User: The target is a tail fiber protein: MLQDEITVKGRLSIVLIDQLGLVKEEHDFDNLVVTTGKGYIASRMKDATATAMSHMAVGTGTTAADVAQTALVTEANRQALTSTAVSGGDVTYSATFGNGQGTGALTEAAILNASSGGTMLCRTVFSVINKGANDTLAITWTVTVS

The starting antibody Fv, numbered sequentially along each chain, is: VH: QVQLKESGPGLVAPSQSLSITCTVSGFSLLDYRVNWVRQPPGKGLEWLGMISRSGSTDYNSALKSRLSISKDNSKSQVFLKMNSLHTDDTARYYCARSTIVKGFYWGQGTTLTVSS VL: DIQMTQSPASLSASVGETVTITCRASGNLLKLVAWYQQKQGKSPQLLVYYASQLADGVPSRFSGSGSGTQYSLKINSLQPEDFGSYYCQHNFGFPPTFGGGTKLEIK

Predicted complex (target, then binder):
């Protein structure tokens, strides 16, 4: 039995762009279940010793979101965040995955505080997005704490 | 034919609340985001917030404590509420539909004057 | 937040001239840029989306270009009805932001 202190929801805005610059897909995934790391949150409530979130990762794992998870199930690629914002109980993260970055049947995303390894703040699972090697994937992820 | 039409009170006293209704036709609120933008006289455009296709909302962080956006898909209406009005809130208020890629398609706007 | 720096703030030109308005972003916009025209007393109207795609009904003398952090709107053979204000905008990253605007006046 897992203890869940915070209810978190997510919205992902996604654009998939082909090598010619044409938009292949655009998606608004809403009301997604977001798993959060209680240890990281507690550490940041105590002080600023834990490193701030800096990266978004995408992967091909399909396992449903579960509070015990500390990483993506099958990480495909990780990129530095291009922007972050906080507004009340919402945090918004953006990242871009270019050529060769995350090729595959993407179904999961996470926010982490390192370019590899590190601590995962949150993870979500979504309907498949098939990224080709020459596609660009742009993601804006709004996480609402309630 | 795509249309958005804003309807609001025109003149409101300071400290009161604003309610503006955006009535849309020619498209479904299930297919497009709707944004609210304002423009003070002689000034540029300021994004206020958005309601997504599924009804989730985002707000301009400087104004979030005073804003509420909602919609009624069956009536093709989007609502903006703004509390605790100041004279600096005097502006033309627009609703605009969008998708991630296709930019904003604007309503005609409605003018709000905040004056005692 | 991604900031949009639009230049020039104002511009005077004669009918028949070609003008270019630029917009620089603080981060890569992946061509997710729109341009709007606003005539005095009217609402903004979409001219260009996705950096270079003309909106329906927009005359071909308008064109958009750019990638990454630098985008431009060009108006060839300026007509009297083209005066007004022009805005660039991104609407993918949060929050959406507009450039400061360019007021185009006809000499």
């Amino acid at each position: 039995m897992l203890q869940d202190e915070i209810t978190v929801k997510g919205r992902l805005s996604i654009v998939l762009i082909d090598q010619l610059g044409l938009v292949k897909e655009e998606h608004d995934f809403d009301n997604l279940v977001v798993t959060t790391g209680k240890g990281y949150i507690a550490s940041r409530m105590k002080d600023a010793t834990a490193t701030a979130m800096s990266h978004m990762a995408v992967g091909t794992g399909t396992t449903a979101a579960d509070v015990a998870q500390t990483a993506l199930v099958t990480e495909a690629n990780r990129q530095a965040l291009t922007s972050t914002a906080v507004s009340g109980g919402d945090v918004t993260y953006s990242a871009t995955f270019g050529n060769g970055q995350g090729t595959g049947a993407l179904t999961e995303a996470a926010i982490l505080n390192a370019s590899s390894g590190g601590t995962m703040l949150c993870r979500t699972v979504f309907s498949v997005i098939n990224k080709g090697a020459n596609d660009t994937l742009a993601i804006t992820w709004t996480v609402t704490v309630s | 034919q795509v249309q958005l039409k804003e309807s609001g009170p025109g003149l409101v006293a300071p400290s009161q609340s604003l309610s503006i209704t955006c009535t849309v036709s020619g498209f479904s609120l299930l297919d497009y985001r709707v944004n609210w933008v304002r423009q003070p006289p002689g000034k540029g455009l300021e994004w206020l917030g958005m309601i997504s296709r599924s009804g989730s909302t985002d707000y301009n962080s400087a104004l979030k404590s005073r804003l509420s956006i909602s919609k009624d898909n069956s009536k093709s209406q989007v609502f903006l509420k703004m509390n605790s009005l100041h004279t600096d809130d005097t502006a033309r208020y627009y609703c605009a539909r969008s998708t991630i890629v296709k930019g904003f398609y604007w309503g005609q706007g409605t003018t709000l004057t905040v004056s005692s | 937040d991604i900031q949009m720096t639009q230049s020039p703030a104002s511009l005077s030109a004669s009918v028949g001239e070609t003008v270019t308005i630029t917009c620089r972003a603080s981060g890569n916009l992946l061509k997710l840029v729109a341009w709007y025209q606003q005539k005095q007393g009217k609402s903004p109207q979409l001219l260009v989306y996705y950096a270079s795609q003309l909106a329906d009904g927009v005359p071909s003398r308008f064109s958009g270009s750019g990638s990454g952090t630098q985008y431009s709107l060009k108006i060839n053979s300026l007509q009297p009805e083209d005066f007004g204000s022009y805005y660039c905008q991104h609407n993918f990253g949060f929050p959406p932001t507009f450039g400061g605007g360019t007021k185009l006046e006809i000499k």

Expert: All structures and effects described here come from a prediction model, and real binding may differ.

User: What does the first step, VH M50R, S56Q and D58L, do?

Expert: All three original residues face target R11: M50 grazes it, S56 hydrogen-bonds to it and D58 forms a salt bridge. Predicted affinity decreases sharply, with no reliable pose. Removing an acid while adding arginine near R11 may create repulsion.

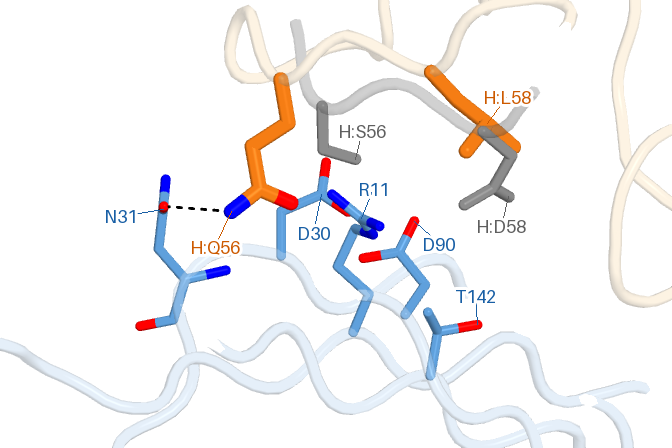
VH S56Q and D58L near target R11 and D90, with old side chains gray, new ones orange and target residues blue. Here and below, any dashes link polar atoms that lie close in one sampled model; the discussion ignores those that don't recur across predictions.

User: How about VH R53K, V101T and K102R?

Expert: R53 pairs with target D28, V101 rests against target V23 and E26, and K102 has no steady partner. Predicted affinity increases, making this the running best. VH K53 bonds to D28's backbone, R102 brushes E26, and T101 hydrogen-bonds to E26 while reaching target V15. Threonine plausibly helps by adding a hydroxyl to valine's shape, though its share is not isolated.

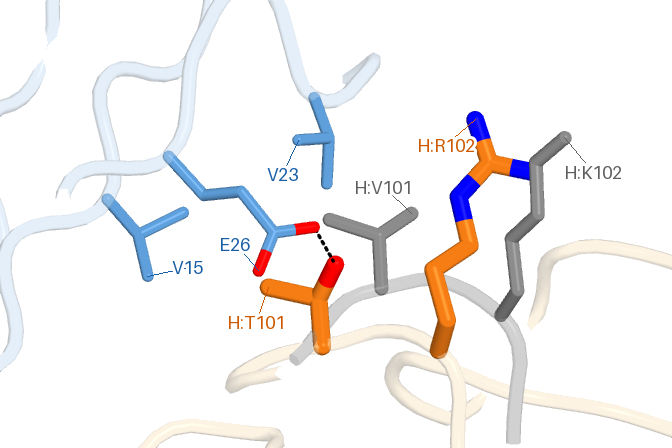
VH V101T and K102R with target V15, V23 and E26.

User: And VH S52R and T99N with VL L32S?

Expert: S52 hydrogen-bonds to target D30 and T99 to target E26, while L32 skims target V15 and T140. The combination is predicted to diminish binding. Both hydrogen bonds disappear, S32 loses touch, and R52 presses against target R11, probably an unfavorable meeting of positive charges.

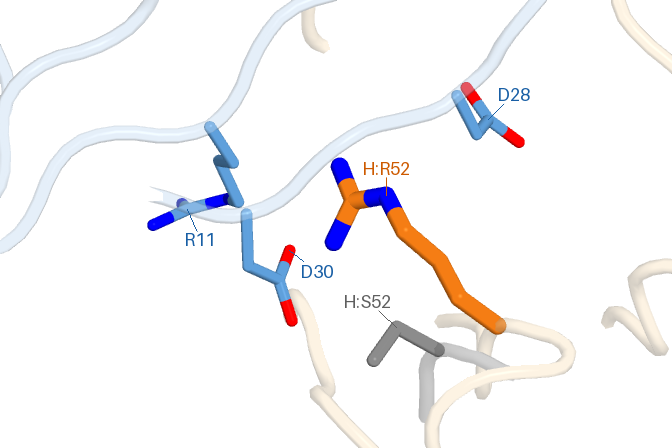
VH S52R with target R11, D28 and D30.

User: What follows from VH R33Q and R102Y with VL F92D?

Expert: R33 bonds to target S13 and D28, R102 brushes target E26, and F92 covers target S83, T92, S94 and T140. Predicted affinity decreases greatly, and docking becomes uncertain. Losing the D28 salt bridge or replacing an aromatic contact with a charge could be responsible.

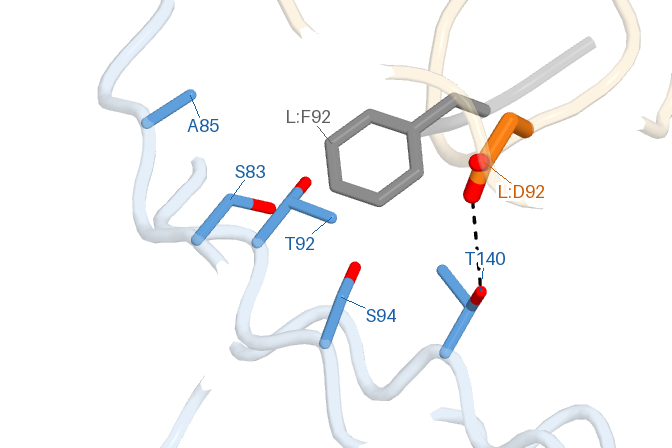
VL F92D with target S83, T92, S94 and T140.

User: Consider VH S56D and I100V with VL L32F.

Expert: S56 grazes target R11 and N31, I100 nestles against target S13 and E26 through D28, and L32 skims target V15 and T140. Predicted affinity holds about level, so the running best stands. D56 pairs with target K9 and F32 meets target V15 and A138. V100, branched like isoleucine, keeps most contacts, which may explain the tolerance.

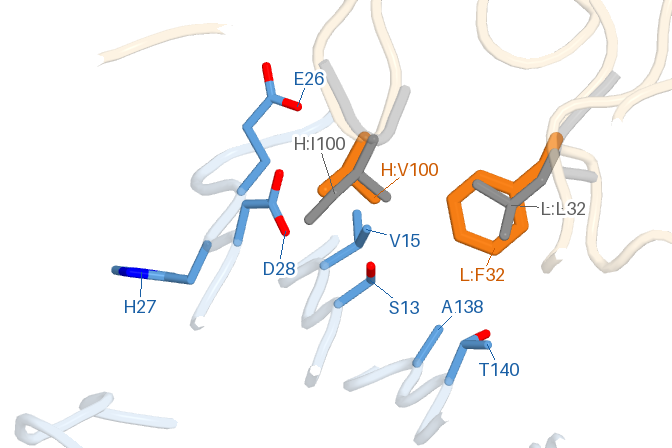
VH I100V and VL L32F with target S13, V15, E26, D28 and A138.

User: What about VH I100R with VL N28S and L30Y?

Expert: Besides its packing, I100 makes a backbone bond to target E26. VL N28 and L30 lie against target T82, with N28's backbone bonding to target S83. These changes are predicted to diminish binding severely, leaving no dependable pose. A long, charged arginine may not fit isoleucine's niche.

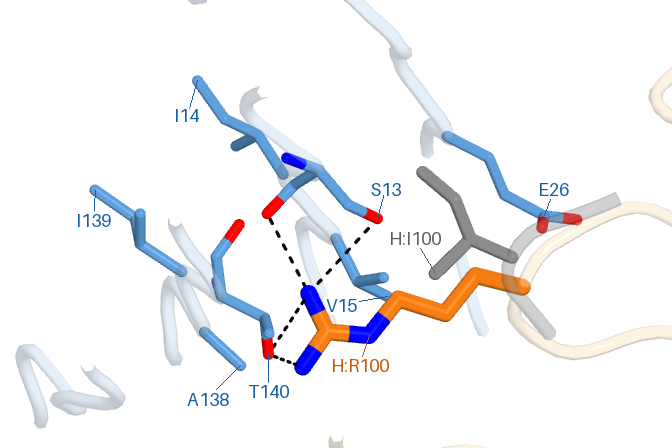
VH I100R with target S13, V15 and E26.

User: And VH I100L and R102N with VL F94V?

Expert: I100 occupies that same niche, R102 brushes target E26, and F94 leans on target R11. Again predicted affinity decreases steeply, without a credible pose. Leucine's different branching, the lost charge or the lost ring could each matter.

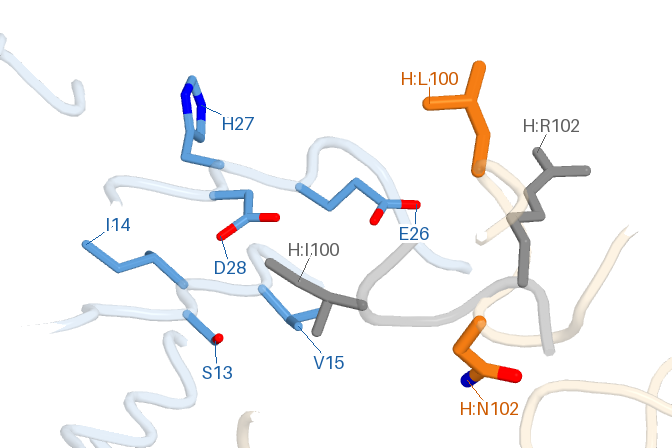
VH I100L and R102N, laid onto the earlier design's pose, with target S13, E26 and D28.

User: How do VH K53Y and VL N28L and L30F fare?

Expert: K53 bonds to target D28 and D30, while VL N28 and L30 contact target T82, and N28 also target S83. There is a large decrease in predicted affinity. Y53 keeps D28 but not D30, L28 loses contact, and F30 meets target I17 and T96. The VL loop seems displaced from its earlier foothold.

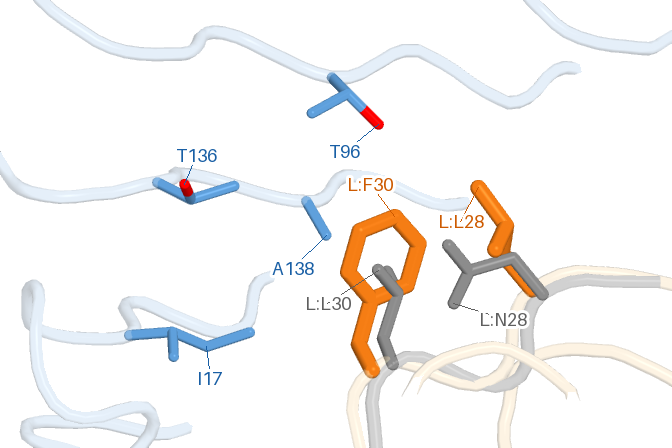
VL L30F and N28L, with the old binder laid onto the new pose, near target I17 and T96.

User: What happens with VH S54T and D58S?

Expert: S54 hydrogen-bonds to target D30, and D58 pairs with target R11. Predicted affinity is essentially unchanged, and neither is kept. T54 bonds to target D30 and N31. S58 loses the salt bridge, but VH S56 now bonds to R11, perhaps compensating.

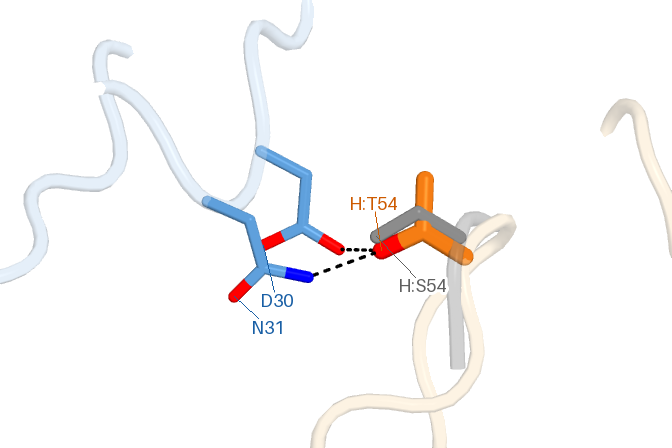
VH S54T with target D30 and N31.

User: What of VH T101H with VL L32Y?

Expert: T101 touches target V15 and V23 and bonds to target E26, while L32 skims target V15 and T140. The pair is predicted to diminish binding greatly, and no trustworthy pose emerges. Since a ring at VL 32 is tolerated in step 5, histidine crowding threonine's place is the likelier cause.

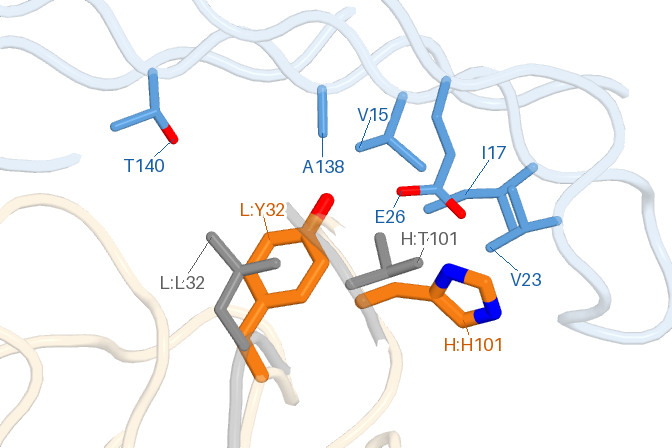
VH T101H and VL L32Y with target V15, V23, E26 and T140.

User: And VL L30E with VL Q53N?

Expert: L30 rests on target T82, and Q53 only grazes target G21 and L22. This pair is predicted to boost binding and becomes the running best. E30 hydrogen-bonds to target T82 and S83, while N53 bonds to the backbone of target G21 and V23. Glutamate likely suits those hydroxyls better than leucine, and the shorter amide seems well placed, though either could drive the gain.

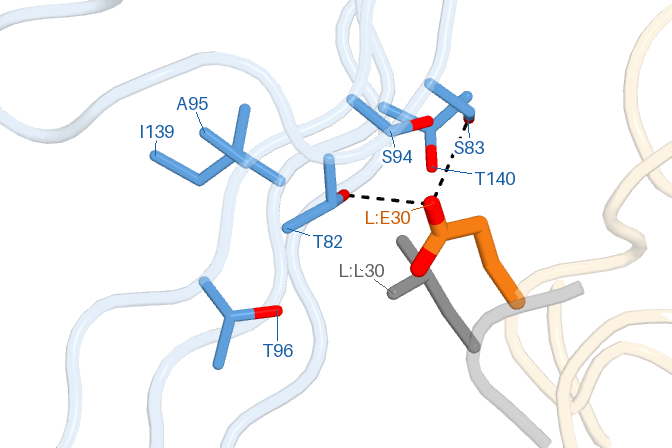
VL L30E with target T82, S83 and S94.

User: What do VH S54D and S56D do?

Expert: S54 bonds to target D30 and touches target N31, whereas S56 now has no steady partner. Predicted affinity decreases. D54 bonds to N31 but sits near negative D30, D56 just reaches N31, and VH I100 loses its backbone bond to target E26. Two added acids near D30 may be too much negative charge.

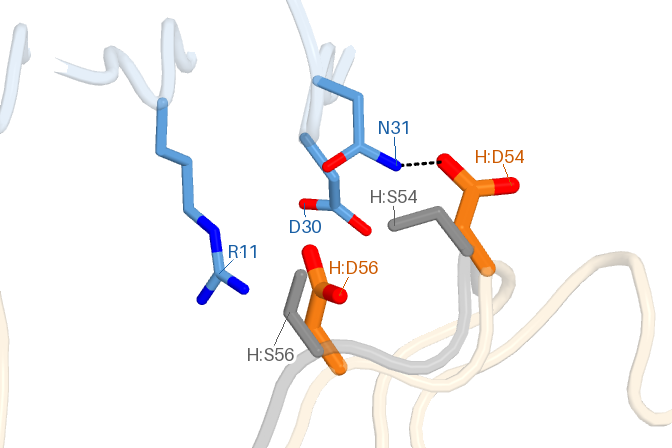
VH S54D and S56D with target R11, D30 and N31.

User: How about VH S52K and T99Y?

Expert: S52 hydrogen-bonds to target D30, and T99 to target E26. Together they are predicted to diminish binding. Y99 gains bonds to target D28, and VH K53 and R102 form salt bridges, but K52 sits near target R11. Repulsion there would echo step 3, although both steps also replace T99.

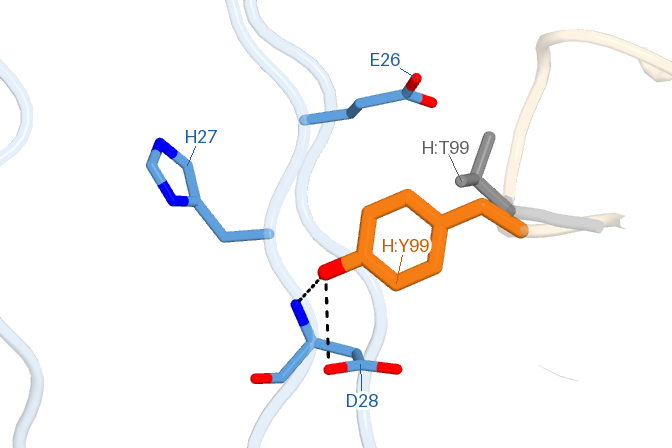
VH T99Y with target E26, H27 and D28.

User: And VH S52M with VL Y49F and F94L?

Expert: S52 bonds to target D30, Y49 lies against target V23, and F94 contacts target R11 and S87. Predicted affinity barely moves, so the running best stays. M52 fits against R11 and D30, F49 keeps V23, and L94 makes only faint contacts. Tolerance of methionine suggests that charge troubles VH 52 more than size does.

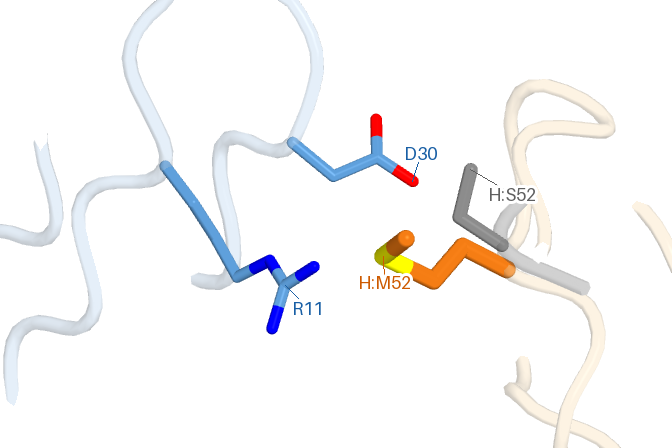
VH S52M with target R11 and D30.

User: What comes of VH S54D and G103I with VL G93A?

Expert: S54 bonds to target D30 and touches target N31, G103 has no steady contact, and G93 grazes target T92 and T142. Predicted affinity increases, giving a new running best. D54 touches N31 but remains near like-charged D30, I103 stays off the target, and A93 skims T92, so their contacts do not explain the gain. VH R102 now forms a salt bridge with target E26, and replacing glycines may steady the loops.

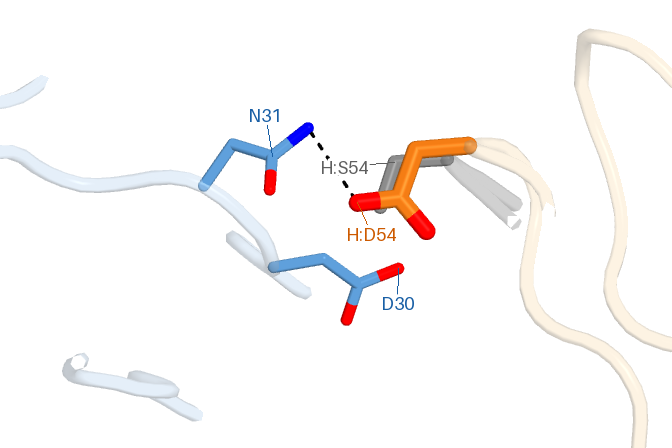
VH S54D with target D30 and N31.

User: And VH L30T with VL S52N?

Expert: Neither original residue holds a steady contact. Predicted affinity stays about the same, and the changes are dropped. T30 remains off the target and N52 merely brushes target G21, so both seem peripheral.

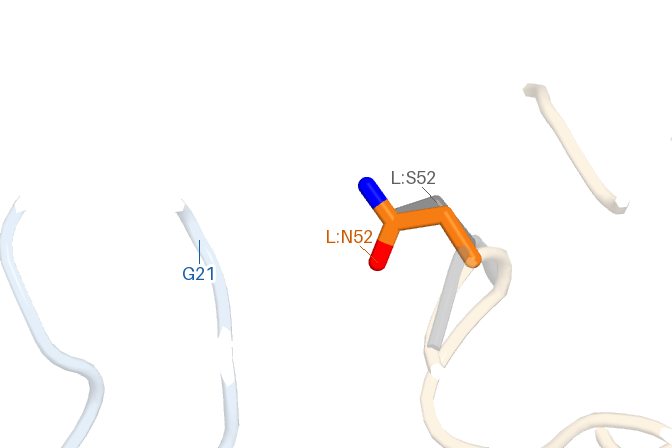
VL S52N with target G21.

User: Which design is best overall, and what does this target want?

Expert: The step 15 design has a confidently modelled interface and far higher predicted affinity than the start. It carries VH R53K, S54D, V101T, K102R and G103I with VL L30E, Q53N and G93A: VH: QVQLKESGPGLVAPSQSLSITCTVSGFSLLDYRVNWVRQPPGKGLEWLGMISKDGSTDYNSALKSRLSISKDNSKSQVFLKMNSLHTDDTARYYCARSTITRIFYWGQGTTLTVSS VL: DIQMTQSPASLSASVGETVTITCRASGNLEKLVAWYQQKQGKSPQLLVYYASNLADGVPSRFSGSGSGTQYSLKINSLQPEDFGSYYCQHNFAFPPTFGGGTKLEIK

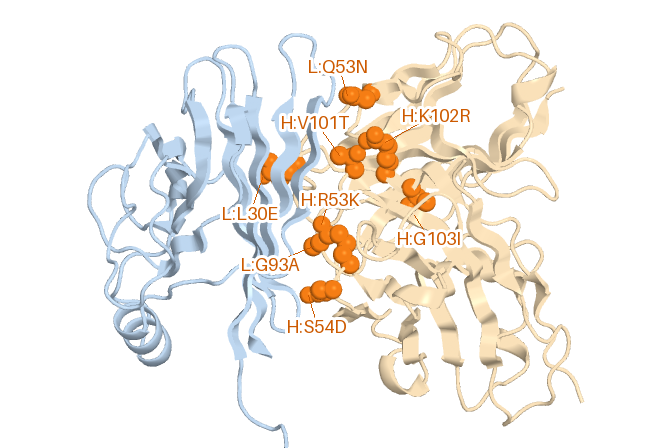
The final complex, with the target pale blue, the binder pale orange and side chains differing from the start as orange spheres.

The predictions favor a compact, branched core, with isoleucine or valine at VH 100 and threonine at VH 101, against target S13, V15 and E26. Around it, VH T99 and R102 bond to target E26, and basic VH R33 and K53 engage target D28.

On VL, they favor hydrogen-bonding E30 at target T82 and S83, and N53 at the backbone of target G21 and V23. Aromatic VL Y49 and Y50 cover the hydrophobic patch around target V23, and VL F92 covers target T92 and T140.

The likely things to avoid, inferred from combined changes, are positive charge at VH 50 or 52 near target R11, acids at both VH 54 and 56, bulky or differently branched residues at VH 100 and 101, and an acid at VL 92.